The target was a PTS EIIB type-3 domain-containing protein from Chloroflexota.

Target sequence: MAEQKPFKVLIVCAMGMSSSLLENKTIEAGKNAGFEVQMNAITTPDVGRWDWQANWVDIVLVAPQVRYKRKSIAQAANPLGIIVQDIDVVTFGMVDGDKLFAQVRAALQARDSGTSVEALSGR

Starting minibinder sequence: ESLMEIAGREAEAFFDSFDGEPSDEELVSAVVEILQKYRKHPDYDKLLGALKNFMNPDQQRQVMRRLN

Predicted structure:
């Protein structure tokens, strides 16, 4: 059996805001479902100079207040195989770690559907 | 359909409308409008708590001042 890889997640949030509660709840939701979630956060001043290759993640989640940056983030991150998605307003406002984890799981599952045959057959 | 889903679509439209970060006045005004629209709803306090998660303490004070 293959071991499950950690889900590597980065949140981009507004300067002066903390995402730590949402991060903790998402990590907990992952743990309860049998998955490891590794989460970090940066703010919009950092995102323009962020080294996506050195800080590779599976998925970037963009907070609602900084949604205007999603396109530029995707242009930088997508070529490295990094998924970029918005966090919907209800998930963010309710601090809904279960919904956010489900969003991450669904996105990675969709990405991996194109590579899952290779993982089973390749070495 | 829950209040959070209804107000959430309104808030989604707000954040989607900006080509930059909303100003304090724009954010505070939008939050006040949503809260006043639903002020008699049984889930008003839950909505208030959720909307506070989009605001820093200064913005929250501005909202609360306008709600009386």
């Amino acid at each position: 059996m293959a071991e499950q890889k950690p889900f590597k997640v980065l949140i981009v949030c507004a300067m002066g805001m903390s995402s730590s509660l949402l991060e903790n709840k998402t990590i907990e939701a992952g743990k309860n479902a049998g998955f490891e979630v590794q989460m970090n956060a940066i703010t919009t001043p950092d995102v323009g100079r962020w080294d996506w290759q050195a800080n590779w993640v599976d998925i970037v989640l963009v907070a609602p207040q900084v949604r205007y940056k999603r396109k530029s983030i995707a242009q930088a991150a997508n070529p490295l195989g990094i998924i970029v998605q918005d966090i919907d307003v209800v998930t963010f406002g309710m601090v809904d770690g279960d919904k956010l984890f489900a969003q991450v799981r669904a996105a990675l599952q969709a990405r991996d559907s194109g590579t899952s045959v290779e993982a089973l057959s390749g070495r | 359909e829950s209040l959070m889903e209804i107000a959430g679509r309104e808030a989604e439209a707000f954040f989607d409308s900006f080509d930059g970060e909303p100003s304090d006045e724009e954010l505070v005004s939008a939050v006040v409008e949503i809260l006043q629209k639903y002020r008699k709803h049984p889930d008003y306090d839950k909505l208030l708590g959720a909307l506070k998660n989009f605001m820093n303490p200064d913005q929250q004070r501005q909202v609360m001042r306008r709600l009386n």

All structures and effects on binding described here were computed rather than measured, and they may be mistaken.

The first variant, F15M+N56L, scored far below the starting design. Phe15, on the binder's first helix, had rested against the target's Pro64, Gln65 and Val89, and methionine kept only Gln65. In a binder loop, Leu56 settled against the target's Gly16 and Met17, while the binder's Asp16 gained a salt bridge to the target's Arg123. Losing the broad aromatic ring plausibly outweighed those gains, although the two mutations were not separated.

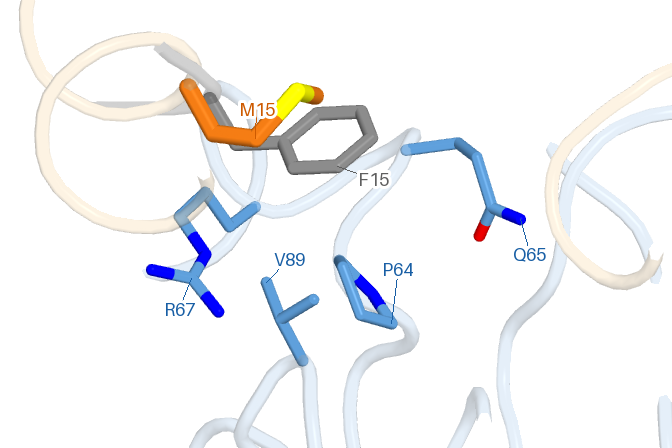
F15M is shown with the target's Pro64, Gln65, Arg67 and Val89, with the old side chain gray, the new one orange and target residues blue. Here and below, any dashes link polar atoms that lie close in one sampled model; only those that persist from model to model count as bonds in the text.

M4L, also on the first helix, underperformed the starting design in silico. Leucine lay against the target's Met94 just as methionine had, so the contacts did not explain the drop. Perhaps the longer, more flexible methionine fitted that surface better.

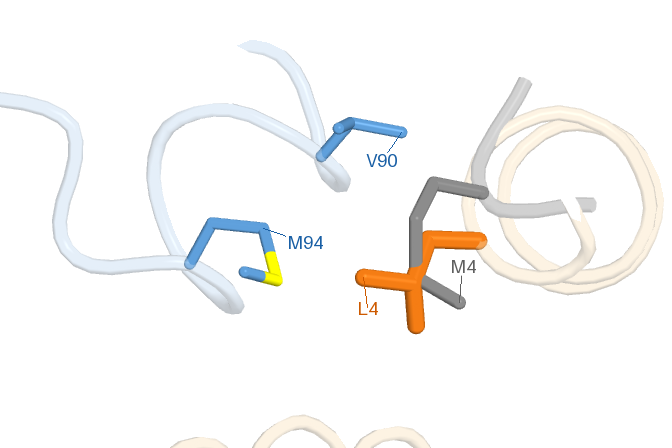
M4L is shown beside the target's Val90 and Met94.

With F15Q, the design scored far below the start. Phenylalanine had covered the target's Pro64, Gln65 and Val89, but with glutamine the binder could not be placed reliably on the target. This single mutation suggested that a polar amide was a poor substitute for a ring lying over proline and valine.

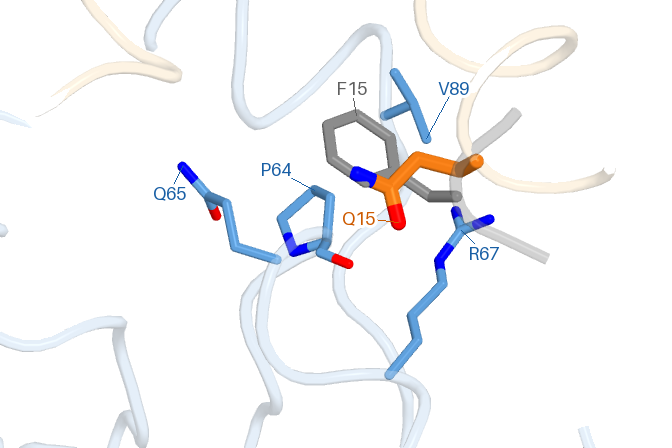
F15Q is shown with the target's Pro64, Gln65, Arg67 and Val89.

D16Q+N53I underperformed the start in silico by a wide margin. On the first helix, Gln16 lost the salt bridge that aspartate had made with the target's Arg67. On the third, Ile53 traded a hydrogen bond to the backbone of the target's Gly93 for packing against Phe92, Gly93 and Val95. Either lost polar interaction, or both, could have been responsible.

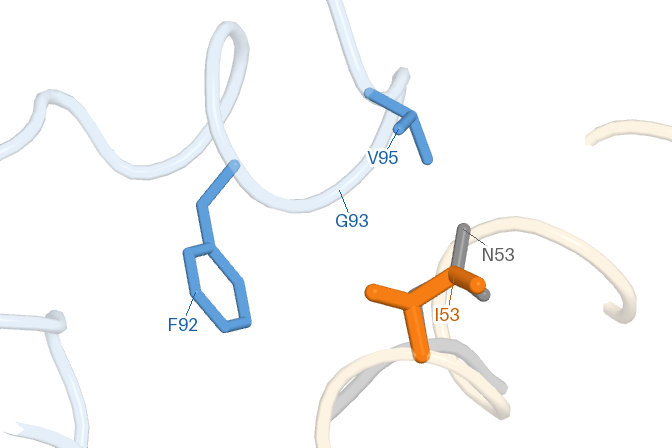
N53I is shown against the target's Phe92, Gly93 and Val95.

The pair M4Y+G20M scored below the starting design. Tyr4 still met the target's Met94, and Met20, in a binder loop, only grazed the target's Tyr68, as glycine had. Elsewhere, the binder's Phe15 lost contact with the target's Val89, and its Lys46 with Met94. The bulky tyrosine may have unsettled the packing, though it was not tested alone.

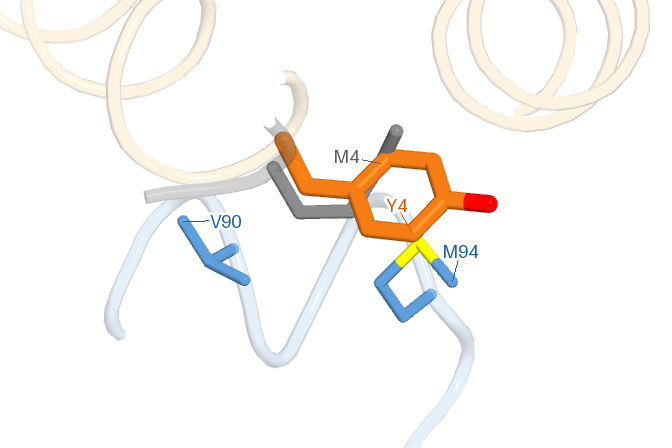
M4Y is shown near the target's Val90 and Met94.

F54L, on the binder's third helix, outperformed the start in silico and became the best design so far. Leucine gave up the ring's contact with the target's Val89 but kept Pro64, Phe92 and Gly93, along with the hydrogen bond from its own backbone to Gln65. The binder's Asn53 now also pressed against Gly93, and its Asp16 paired with the target's Arg123. A smaller hydrophobic side chain may have let the helix seat more comfortably.

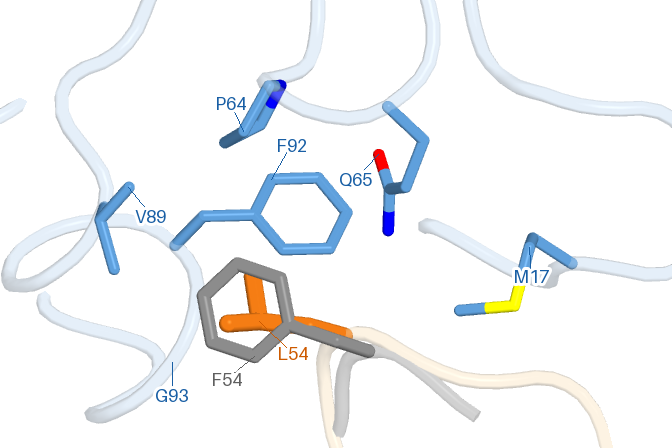
F54L is shown among the target's Met17, Pro64, Gln65, Val89, Phe92 and Gly93.

Added to that design, D16N scored about the same and was not kept. Aspartate's salt bridges with the target's Arg67 and Arg123 gave way to a hydrogen bond from asparagine to Arg67. The negative charge therefore seemed dispensable, at least while a polar link remained.

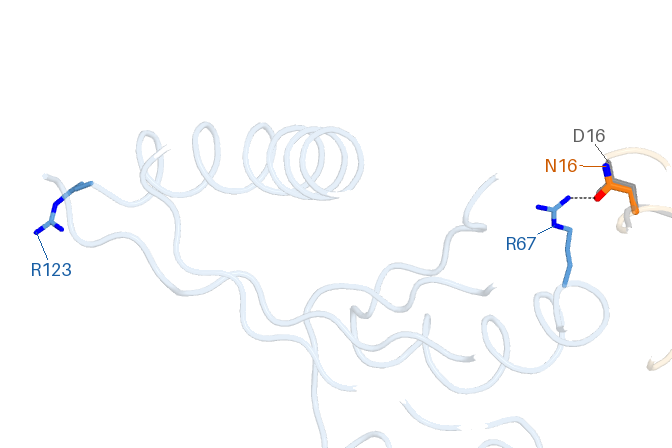
D16N is shown with the target's Arg67 and Arg123.

E21Y+N56F scored below the best design so far, which still carried only F54L. Both binder loop residues touched more of the target: Tyr21 reached Ala14, Gln65 and Val66 as well as Tyr68, and Phe56 leaned on Gly16 and Met17, which asparagine had only brushed. The binder's Ala50 also reached the target's Met94. However, its Leu54 lost the target's Gly93, and its Asp16 came near the like-charged target residue Asp86. Extra bulk in the loops may have shifted the binder unfavorably.

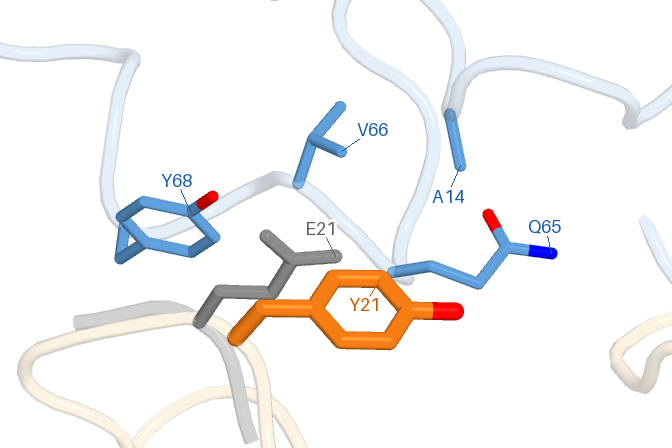
E21Y is shown with the target's Ala14, Gln65, Val66 and Tyr68.

F15W came out roughly level with the F54L design, so phenylalanine stayed. Tryptophan covered the same target residues, Pro64, Gln65 and Val89. Set beside the methionine and glutamine variants, this suggested that the patch favored a broad aromatic face and could accept either ring system.

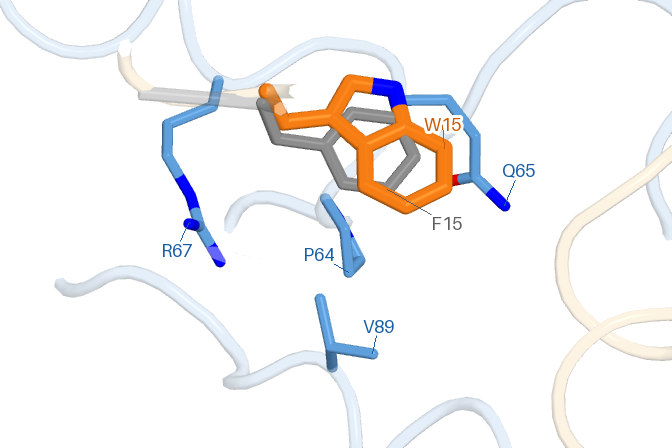
F15W is shown against the target's Pro64, Gln65, Arg67 and Val89.

In silico, F15V+L54Q underperformed the best design so far. Val15 touched the target's Pro64 and Arg67 but no longer Gln65 or Val89. Gln54 kept the backbone hydrogen bond to Gln65 and added a bond to the backbone of Val89, while losing leucine's packing against the target's Pro64, Phe92 and Gly93. Both mutations removed nonpolar surface from the same region, and the new hydrogen bond apparently could not compensate.

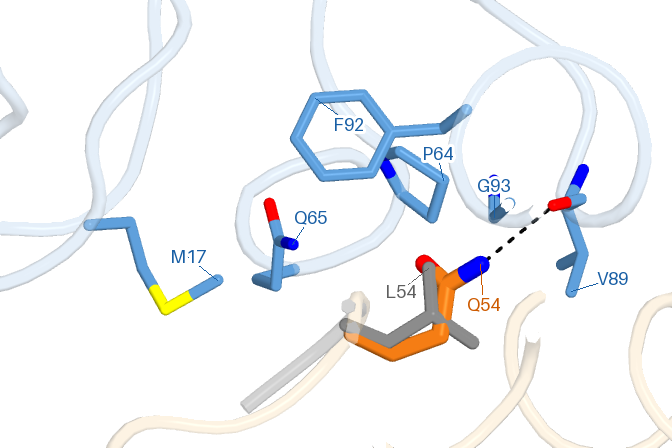
L54Q is shown among the target's Met17, Pro64, Gln65, Val89, Phe92 and Gly93.

A50M scored above the F54L design and was carried forward. Alanine, on the binder's third helix, had touched only the target's Gly93, whereas methionine stretched across Val90, Gly93 and Met94. The binder's Asp16 lost its salt bridge to the target's Arg123, and its Leu54 lost contact with Gly93. Covering more hydrophobic surface with a long, flexible side chain probably outweighed those losses.

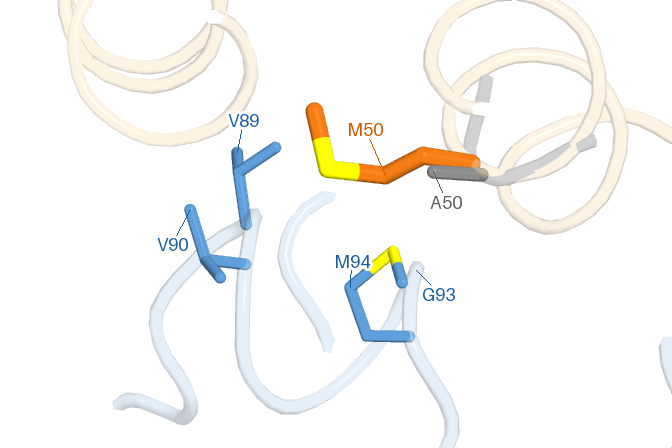
A50M is shown with the target's Val89, Val90, Gly93 and Met94.

Against the best design so far, now F54L+A50M, D19S made no appreciable difference and was left out. Aspartate and serine alike only skimmed the target's Tyr68 from a binder loop. The binder's Pro22 gained contact with that tyrosine, without evident benefit.

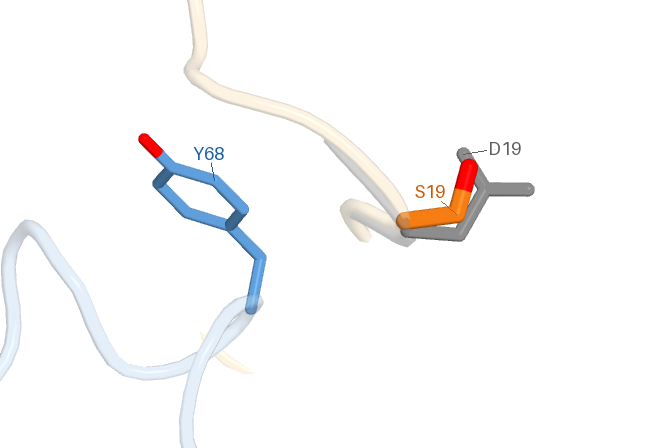
D19S is shown near the target's Tyr68.

A11V scored on a par with F54L+A50M and was not adopted. Valine sat on the first helix against the target's Val89, as alanine had, and the binder's Leu54 regained the target's Gly93. A methyl group appeared to be enough for this contact.

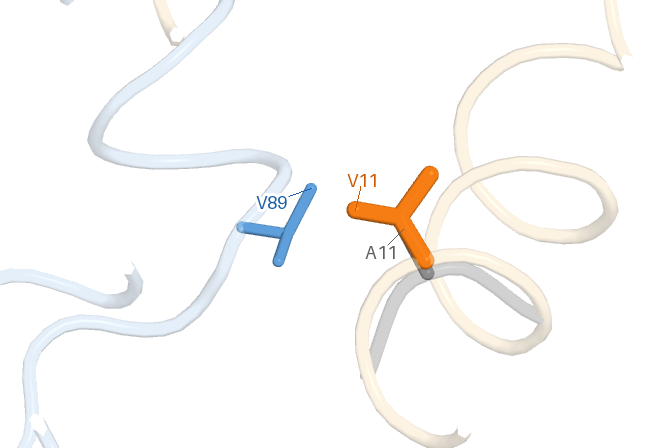
A11V is shown beside the target's Val89.

G20S+Q60R left the prediction essentially unchanged, and neither mutation was kept. The binder's Ser20 remained at the fringe of the target's Tyr68, and position 60, on the fourth helix, made no lasting contact as either glutamine or arginine. Both probably lay too far out to contribute.

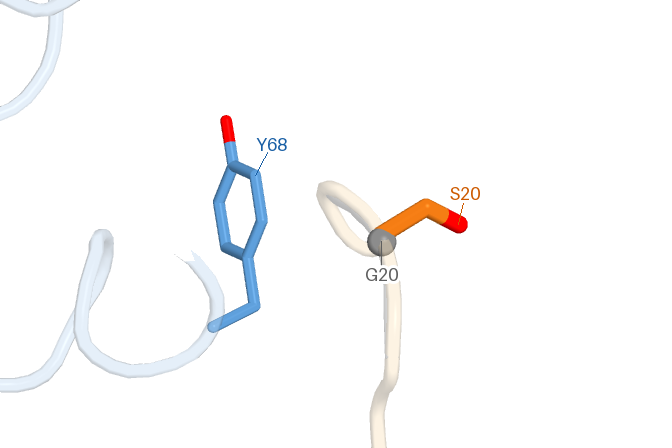
G20S is shown with the target's Tyr68.

G20I also scored about level with F54L+A50M, which remained the best design so far. Isoleucine engaged the target's Tyr68 no more than glycine had, although the binder's Pro22 came to rest on that ring. A hydrophobic side chain at position 20 seemed to have little within reach to bury.

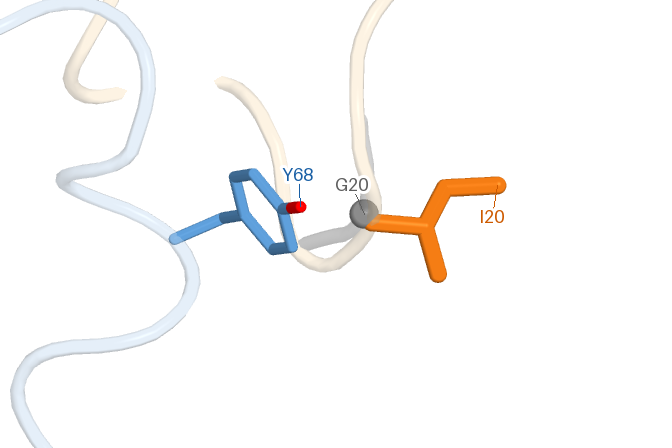
G20I is shown near the target's Tyr68.

With E12L, the design performed much as before in silico, and glutamate was retained. Glu12, on the first helix, had formed a salt bridge with the target's Arg67 and a hydrogen bond to the backbone of Val89, while lying against Val89 and the negatively charged Asp88. Leucine simply packed against Arg67 and Val89. The binder's Ala11 and Phe15 also lost Val89, and its Lys46 lost the target's Met94. Relief from charge repulsion may have offset these losses.

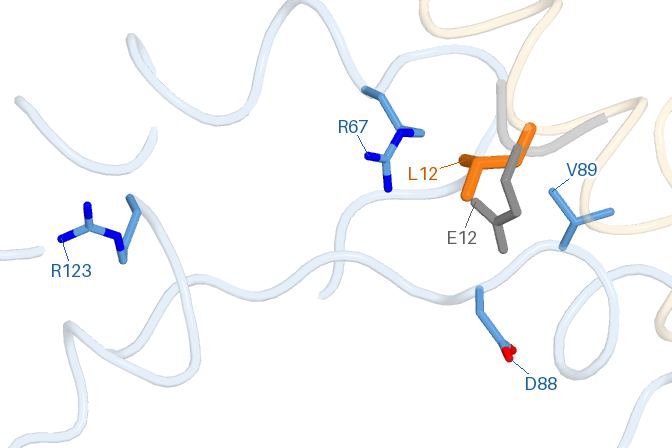
E12L is shown with the target's Arg67, Asp88, Val89 and Arg123.

A11F roughly tied with the best design so far and was set aside. The ring met the target's Val89, alanine's only partner, while the binder's Leu54 gained packing against the target's Pro64 and Gly93. Together with valine, this suggested that position 11 tolerated bulk without profiting from it.

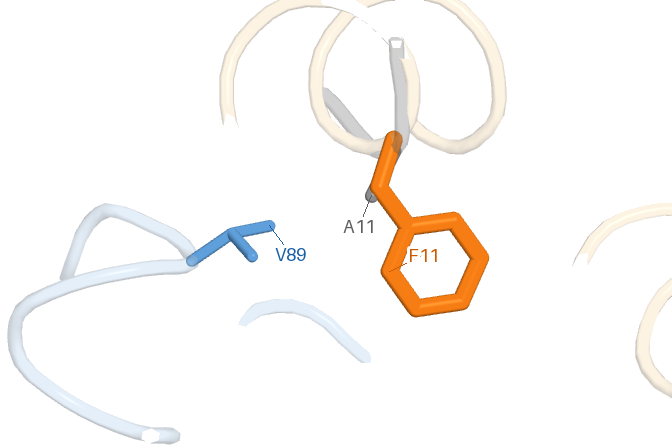
A11F is shown beside the target's Val89.

E12D+N53R outperformed F54L+A50M in silico, and both mutations were kept. Asp12 preserved glutamate's salt bridge to the target's Arg67, its packing against Asp88 and Val89, and its hydrogen bond to the Val89 backbone. It added a backbone hydrogen bond to Arg67, and its charge no longer sat close to that of Asp88. Arg53 gave up asparagine's hydrogen bond to the target's Gly93 but lay along both Gly93 and Val95. Meanwhile, the binder's Phe15 reached Arg67, and its Asp16 approached the target's like-charged Asp86. The shorter acid may have eased repulsion and the long arginine may have added useful packing, but neither could be credited alone.

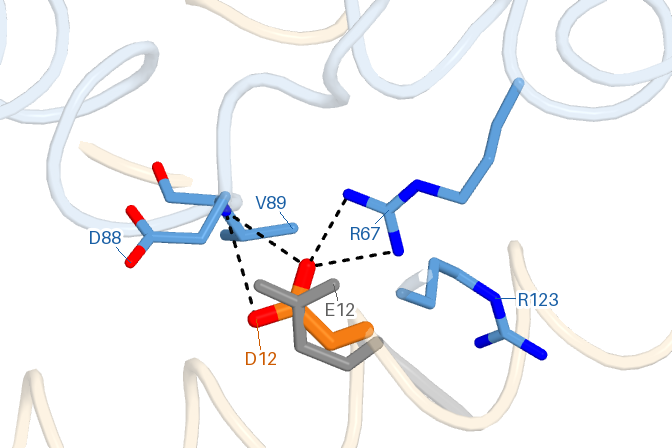
E12D is shown with the target's Arg67, Asp88, Val89 and Arg123.

The best design overall was thus E12D+A50M+N53R+F54L. It scored far above the start, and its interface was predicted with confidence.

Final sequence: ESLMEIAGREADAFFDSFDGEPSDEELVSAVVEILQKYRKHPDYDKLLGMLKRLMNPDQQRQVMRRLN

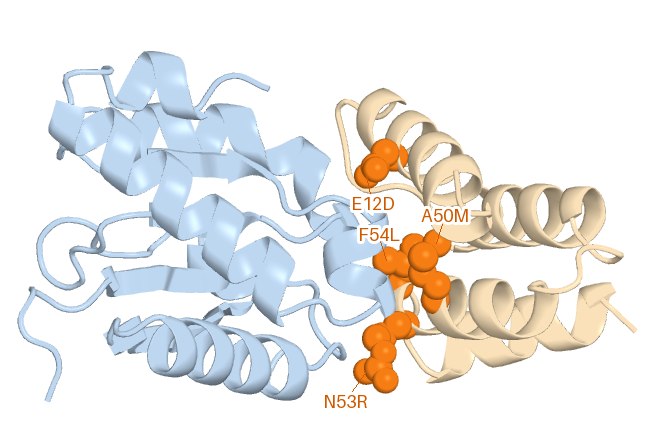
The whole final complex is shown with the target pale blue, the binder pale orange and the side chains that differ from the start as orange spheres.

For this target, the predictions favored a binder whose first and third helices covered the largely nonpolar surface formed by the target's Pro64 and its residues from Val89 to Val95. On the binder, that meant an aromatic ring at position 15, leucine rather than phenylalanine at 54, and methionines at 4 and 50 to meet the target's Met94. Beside that patch, they favored polar partners for the target's Arg67: aspartate or asparagine at binder position 16, and aspartate at 12, which was tested only together with arginine at 53.

The predictions argued against giving up the ring at binder position 15 or replacing Met4. Less certainly, because the mutations came in pairs, they also disfavored glutamine at 54, glutamine at 16 with isoleucine at 53, and bulky residues at loop positions 21 and 56, even though those loop residues touched more of the target. Changes at binder positions 11, 19, 20 and 60 brought no gain. The best predicted binding came from well-fitted hydrophobic side chains at the center of the interface, with short polar ones facing the target's Arg67.